Student: The target is eukaryotic translation elongation factor 1 epsilon-1: MAAAAELSLLEKSLGLSKGNKYSAQGERQIPVLQTNNGPSLTGLTTIAAHLVKQANKEYLLGSTAEEKAIVQQWLEYRVTQVDGHSSKNDIHTLLKDLNSYLEDKVYLTGYNFTLADILLYYGLHRFIVDLTVQEKEKYLNVSRWFCHIQHYPGIRQHLSSVVFIKNRLYTNSH

The starting minibinder is: SEEEEFEREVEEKAEEATRKFGDEFGLSYEEAYELFKIVVRVLLRNKMFSFETARTIMRRLLQ

This is the structural model for those sequences.
């Protein structure tokens, strides 16, 4: 998904009614937002944090220093690891690590829905949509998390819904 | 113990990050060190640590 299209999705998910116009910079097409009363903002993470503040939803950046660091870590992960991948083999390493991380968590910070969940969901959508049933089962915690986020009010919008077979869950007794 | 080894690594990396970057944030050494410990611990737990990533996250936390 192009960065400007994703930022428009984010604007709508945050409830912002005024659409911003984004330009692109360089070969990587890094998004740029010119603000009315301040400096231009460059990069998906910087612009997304600005939009969160503009929507008066700063709690989406985390409430404690630790939560804020976790949010920023996952935003950096999205930009440096997820967006840099063009190979399916590389994405499976990322999904394996993410799956382990999510074993005991509802959201990336643990218990609170944040901007990290939104942007990682948007960044992974193109990979998760192409997973086989076996791969979705292999990355069970990623599948649970992704399914939860895609049903979170206002997040999925026009993006395709990814099918997960919930009734295939089973006990570990055997 | 693995917990003691992990915390020693956090402290060592946070001290080094503070030496490398602490002056650029307008914080006392102690303030920068305590924040870098939080950032380093988060990054090490997720196996995402580098000094540049820690610096980037510190910058964003202080914006």
């Amino acid at each position: 998904m192009a960065a400007a299209a994703e930022l428009s999705l984010l604007e709508k998910s945050l409830g912002l009614s005024k659409g911003n116009k984004y330009s692109a910079q360089g070969e990587r097409q890094i998004p740029v937002l010119q603000t009315n009363n301040g400096p231009s903002l460059t990069g998906l993470t910087t612009i997304a944090a600005h939009l969160v503040k503009q929507a008066n939803k700063e709690y989406l950046l985390g409430s404690t220093a630790e939560e804020k660091a976790i949010v920023q870590q996952w935003l950096e992960y999205r930009v440096t690891q997820v967006d840099g991948h063009s190979s399916k083999n590389d994405i499976h390493t990322l999904l394996k690590d993410l799956n382990s991380y999510l074993e005991d968590k509802v959201y990336l910070t643990g218990y609170n829905f944040t901007l990290a969940d939104i942007l990682l969901y948007y960044g992974l959508h193109r990979f998760i949509v192409d997973l086989t049933v076996q791969e979705k089962e292999k990355y069970l915690n990623v599948s649970r998390w992704f399914c939860h986020i895609q049903h979170y009010p206002g997040i999925r919008q026009h993006l395709s819904s990814v099918v997960f077979i919930k009734n295939r869950l089973y006990t570990n007794s055997h | 113990s693995e917990e003691e080894e992990f915390e020693r690594e956090v402290e060592e990396k946070a001290e080094e990050a503070t030496r490398k970057f602490g002056d650029e944030f307008g914080l006392s050494y102690e303030e920068a060190y305590e924040l870098f410990k939080i950032v380093v611990r988060v990054l090490l737990r997720n196996k995402m640590f580098s000094f540049e990533t820690a610096r980037t996250i510190m910058r964003r936390l202080l914006q």

Tutor: Every structure and binding effect here is a computed prediction, not a laboratory measurement.

Student: The first trial changes the binder's N to H at position 46 and L to V at 61. N46, in helix 2, touches target Q73 and W74; L61, in helix 3, touches target K68 and A69. What happens?

Tutor: Predicted binding is greatly reduced, and the binder has no reliable placement. Histidine may fit poorly, or valine may fall short.

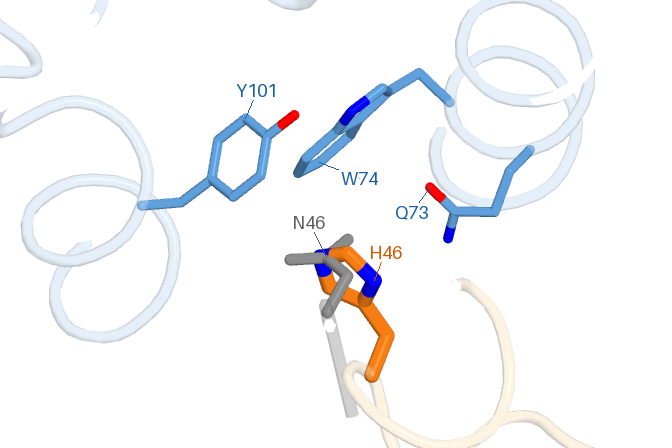
N to H at 46 near target Q73, W74 and Y101, with the old side chain gray, the new orange and the target blue. In every panel, a dashed line is a polar contact in that particular model; only those that persist from model to model count as bonds in the text.

Student: What about I to K at 38, R to M at 45 and R to F at 60? I38 meets target A65 and E66, and R45 forms a salt bridge with E66. R60 bridges to target E76 and touches T45 and Q72.

Tutor: The modelled interface deteriorates badly, leaving the position uncertain. Neither methionine nor phenylalanine can form a salt bridge, which may contribute.

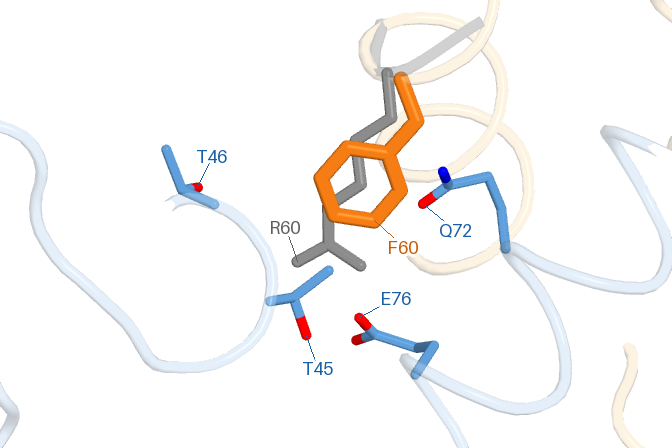
R to F at 60, overlaid on the parent's pose, near target Q72 and E76.

Student: And I to F at 38, beside target A65 and E66, with L to I at 43, against target Q73?

Tutor: Predicted affinity falls steeply, without a trustworthy pose. The ring or isoleucine's branching may crowd helix 2.

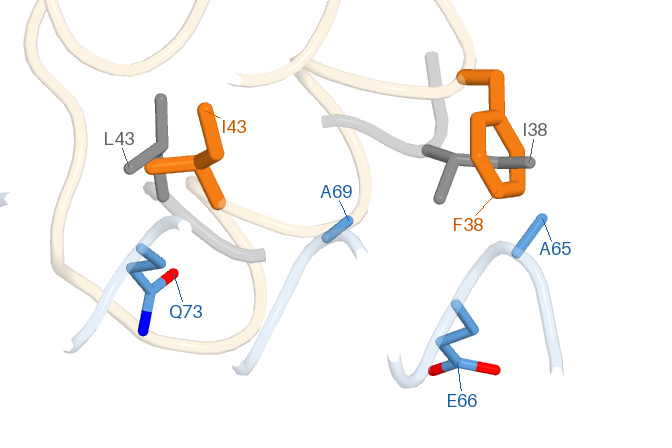
I to F at 38 and L to I at 43 near target A65, E66 and Q73.

Student: At those same contacts, how about I to Y at 38 and L to H at 43?

Tutor: This ranks far worse, with no dependable docking. Again, rings may be too bulky here.

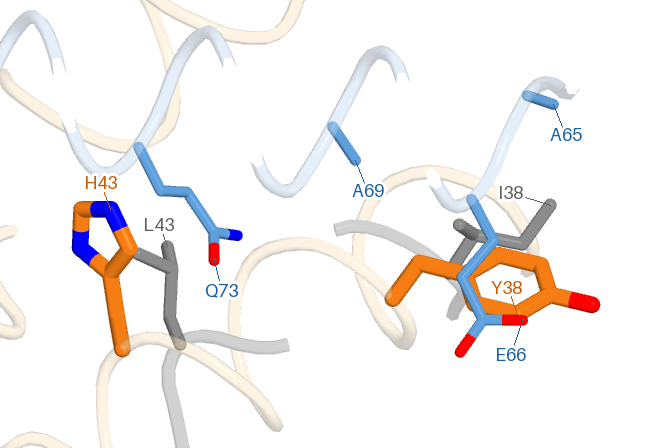
I to Y at 38 and L to H at 43 near target A65, E66 and Q73.

Student: Suppose I goes to L at 38 and V to I at 42, where valine contacts target A69, I70 and Q73?

Tutor: Predicted binding is reduced. Both keep their partners and L38 adds target A69, so the contacts don't explain the loss.

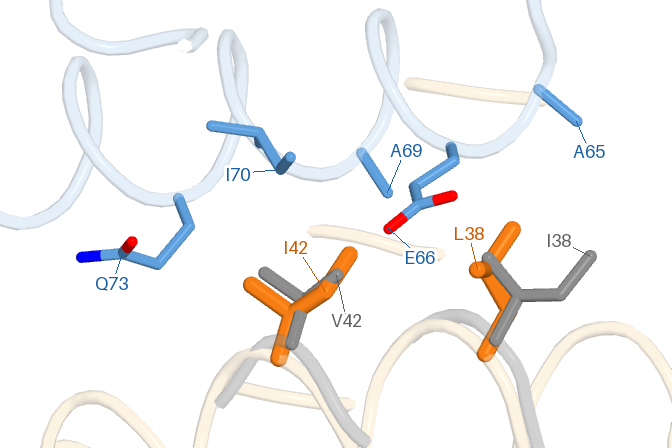
I to L at 38 and V to I at 42 near target A65, A69 and I70.

Student: Next come I to V at 38, M to A at 58 and R to N at 60. M58 has no lasting target contact, while I38 meets target A65 and E66, and R60 bridges to target E76. The result?

Tutor: The modelled interface improves, and this becomes the parent. V38 keeps only target A65. N60 trades the salt bridge for a hydrogen bond to target Q72, which binder L61 now also touches. Shorter side chains may let the helices settle better, but no substitution can be credited alone.

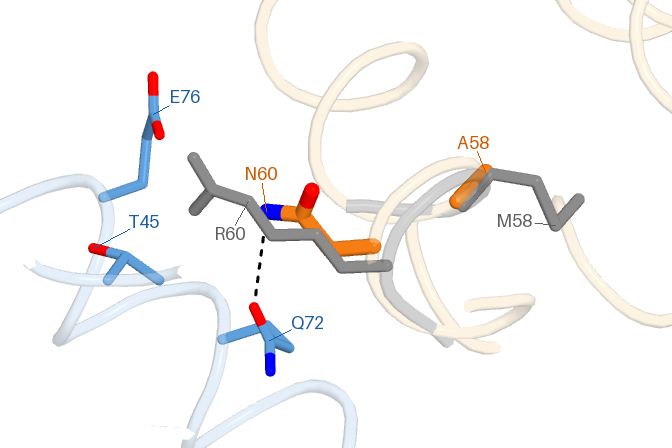
R to N at 60 and M to A at 58, with target T45, Q72 and E76.

Student: What of V to N at 39, R to M at 45 and L to F at 61? V39 grazes target A69, R45 pairs with target E66, and L61 lies against target K68, A69 and Q72.

Tutor: By the model, it is far less likely to bind, and its placement is unresolved. Losing the charge pair or crowding position 61 could be responsible.

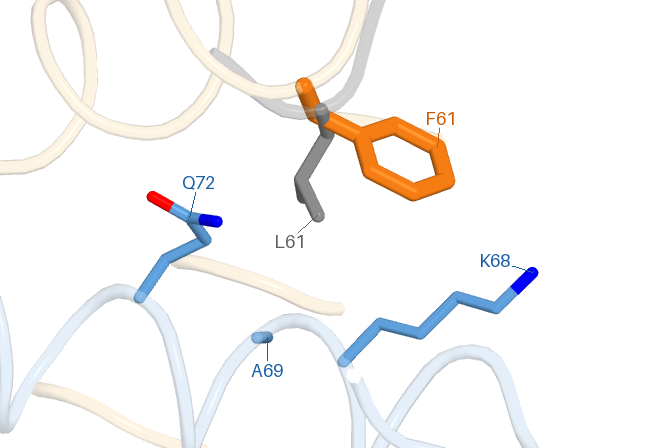
L to F at 61, overlaid on the parent's pose, near target K68, A69 and Q72.

Student: Take L to I at 43, R to L at 45 and L to N at 61, touching target Q73, E66 and the K68 patch respectively. How does that fare?

Tutor: Predicted affinity falls sharply, and no convincing pose emerges. Leucine cannot pair with the acid, and asparagine probably covers the patch poorly.

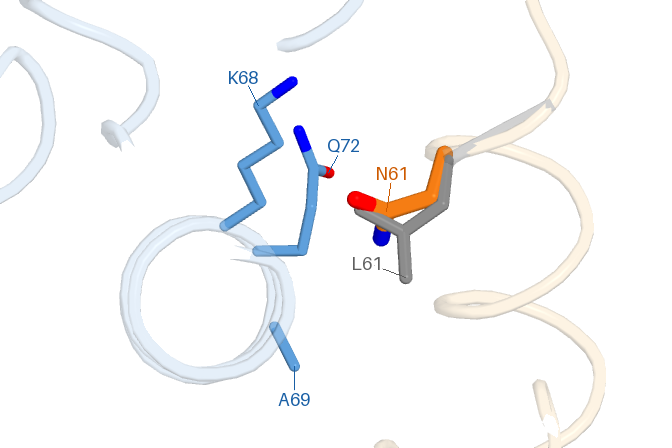
L to N at 61, overlaid on the parent's pose, near target K68, A69 and Q72.

Student: And L to P at 43, N to S at 46 and N to R at 60? L43 touches target Q73, N46 now hydrogen-bonds to Q73 and touches target Y101, and N60 bonds to target Q72.

Tutor: It ranks much worse, with uncertain geometry. Proline may disrupt helix 2, and both asparagines' bonds are at risk.

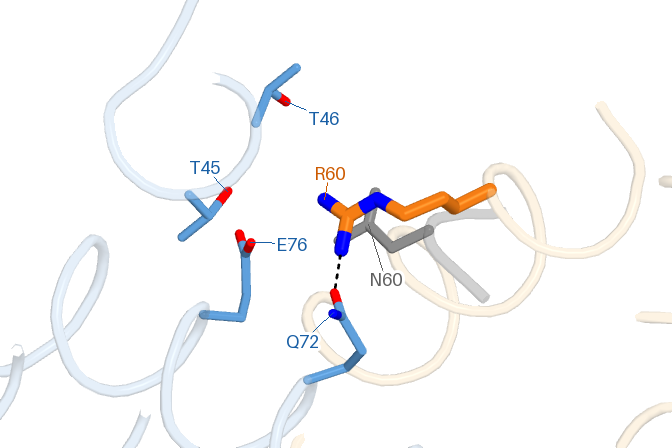
N to R at 60 near target T45, Q72 and E76.

Student: What about V to F at 39, at the edge of target A69, and I to W at 57, against target Q72 and Q73?

Tutor: Predicted binding is heavily reduced. The binder docks differently, with W57 on target V106 and H148 and F39 lacking a steady partner. The original site probably cannot accommodate this bulk.

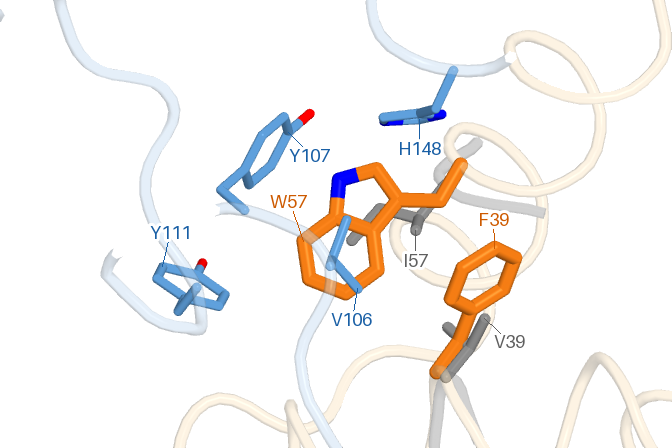
I to W at 57 and V to F at 39, with the parent overlaid on the new pose, near target V106 and H148.

Student: Now T to M at 53, which brushes target E76, and Q to F at 63, the binder's tip, which skims target T46 and K53?

Tutor: The modelled interface deteriorates greatly. M53 rests on target E76 and F63's backbone hydrogen-bonds to target K53, gains that leave the result unexplained.

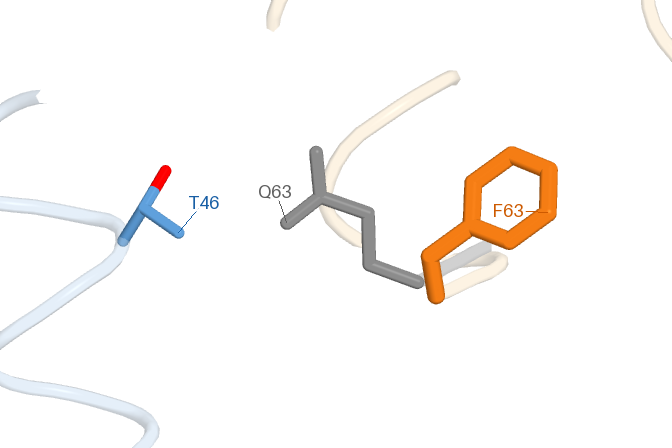
Q to F at 63 near target T46.

Student: How about L to Y at 43, T to R at 56 and I to V at 57? L43 touches target Q73, T56 grazes target E76, and I57 meets target Q72 and Q73.

Tutor: Predicted affinity falls a long way. Y43 hydrogen-bonds to target E76 and the Q73 backbone, R56 bridges to E76, and binder M48 reaches it too. But V57 loses Q73, and the binder's V38 contact, R45 salt bridge and N60 hydrogen bond disappear. The new bonds may pull it out of register.

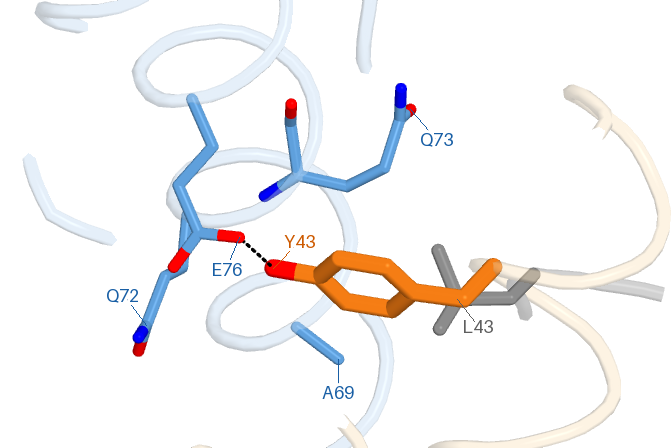
L to Y at 43 near target Q73 and E76.

Student: And V to Q at 42, on target A69, I70 and Q73, with N to A at 46, on target Q73 and Y101?

Tutor: The model finds binding much less likely and cannot place the binder reliably. Glutamine puts a polar group on a hydrophobic patch, and alanine cannot make asparagine's hydrogen bond; either might hurt.

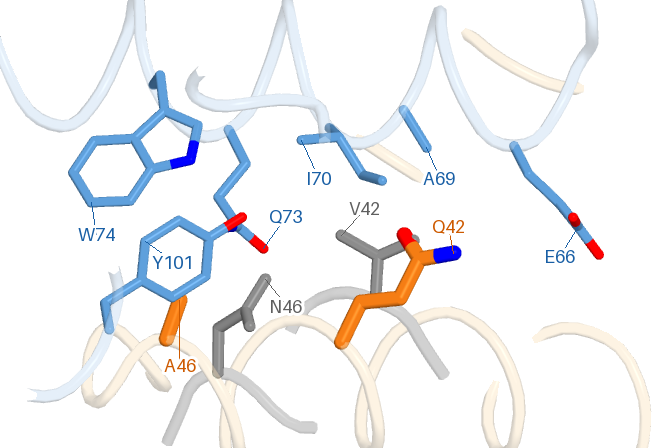
V to Q at 42 and N to A at 46 near target I70, Q73 and Y101.

Student: What if N goes to D at 60 and L to N at 61, both touching target Q72, with L61 also on target K68 and A69?

Tutor: That ranks far worse, with no credible pose. Aspartate may be repelled by target E76, and leucine's hydrophobic cover is gone.

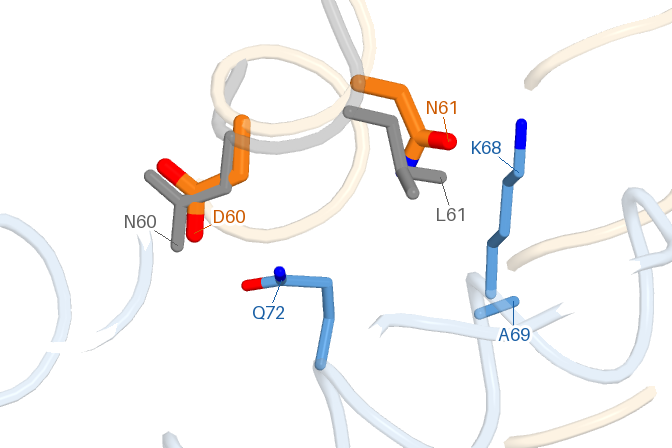
N to D at 60 and L to N at 61, overlaid on the parent's pose, near target K68, A69 and Q72.

Student: Then D to P at 23, in helix 1 without steady target contact, and L to G at 43, against target Q73?

Tutor: Predicted binding is improved, making this the parent. P23 still has no steady contact, and G43 only skims target Q73. Binder V42 loses its contact with Q73, and N46 its hydrogen bond there. Removing leucine may relieve crowding, or proline may act through the fold; the contacts don't settle it.

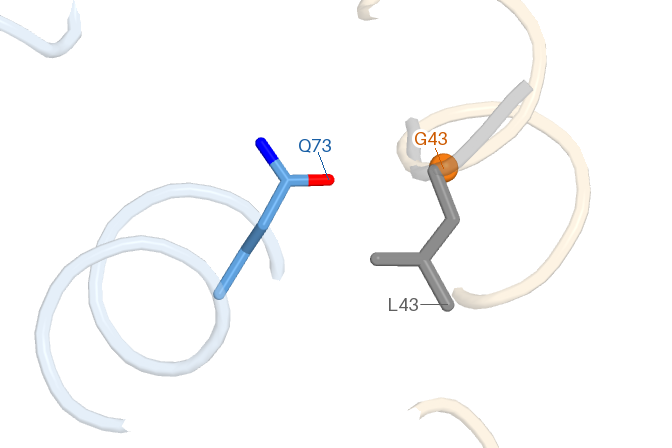
L to G at 43 near target Q73.

Student: What about V to A at 42, N to H at 46 and L to F at 61? They currently touch target A69 and I70, Y101, and the K68 patch, respectively.

Tutor: The modelled interface deteriorates severely, and placement becomes doubtful. Alanine may leave a gap, while the rings may not fit.

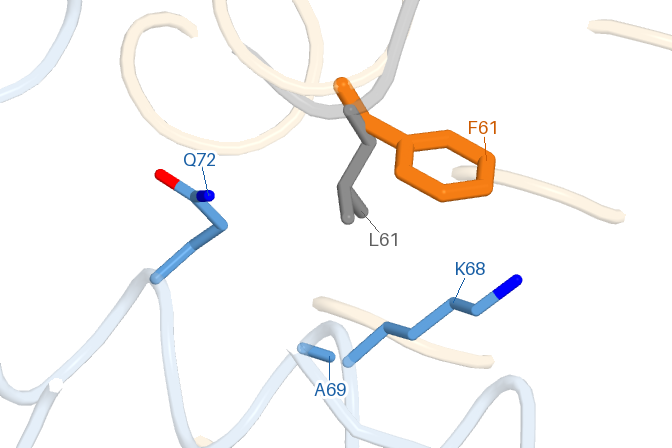
L to F at 61, overlaid on the parent's pose, near target K68, A69 and Q72.

Student: And R to Q at 45, N to K at 46 and M to E at 48? R45 pairs with target E66, N46 touches target Y101, and loop residue M48 nestles against target Q73, W74 and Y77.

Tutor: Predicted affinity falls drastically, with no secure pose. Removing the salt bridge and placing charges against aromatic rings could each be costly.

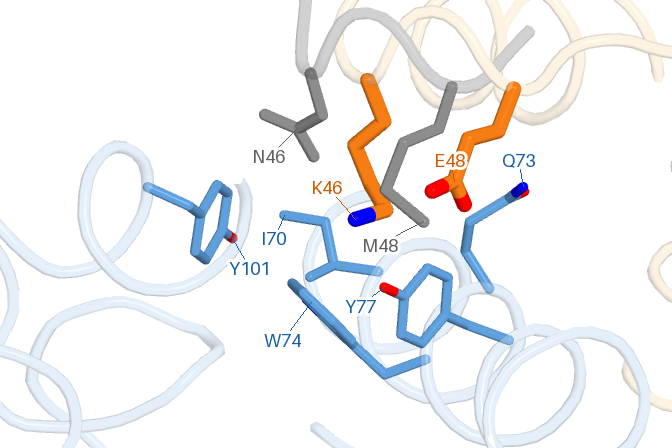
N to K at 46 and M to E at 48 near target W74, Y77 and Y101.

Student: How about G to F at 43, skimming target Q73, and N to T at 46, beside target Y101?

Tutor: It ranks much worse, and docking is unreliable. Phenylalanine may crowd Q73, or threonine may be a poor stand-in for asparagine.

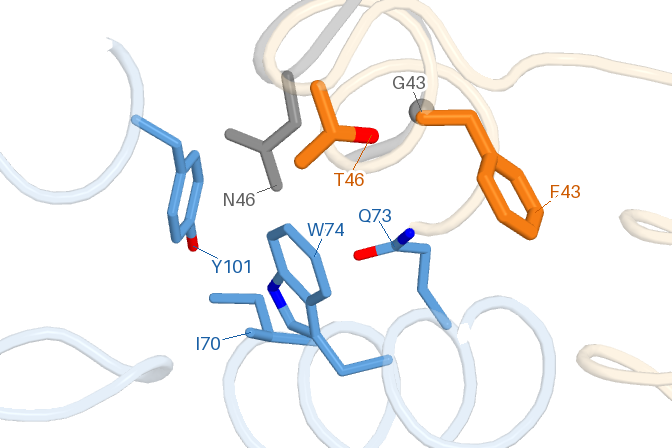
G to F at 43 and N to T at 46 near target Q73 and Y101.

Student: Which design is best overall?

Tutor: The one carrying P23, V38, G43, A58 and N60. It ranks far better than the start, with a confidently predicted interface: SEEEEFEREVEEKAEEATRKFGPEFGLSYEEAYELFKVVVRVGLRNKMFSFETARTIARNLLQ

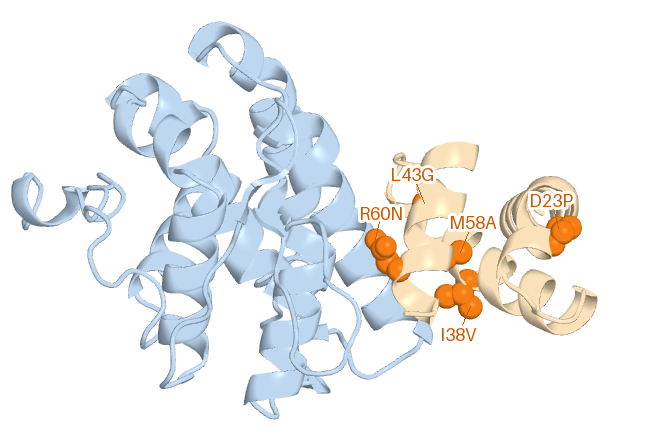
The final complex, with the target pale blue, the binder pale orange and side chains that differ from the start as orange spheres.

Student: What does this target want from a binder?

Tutor: The predictions favor compact hydrophobic side chains along the target helix running from A65 to Y77. Binder V38 sits on A65, V42 on A69 and I70, I57 on Q72 and Q73, and L61 on K68, A69 and Q72, while flexible M48 covers Q73, W74 and Y77.

Among polar residues, they favor R45 pairing with target E66, N46 beside Y101, T56 against E76 and neutral N60 bonding to Q72. Position 43 appears to suit minimal bulk.

They disfavor rings at binder positions 38, 39, 43, 46, 57 and 61, polar replacements at 42, 48 and 61, and losing R45 or N46. Extra bonds to target E76 are not worth much if existing contacts go. Since substitutions always came in groups, each of these preferences remains an inference.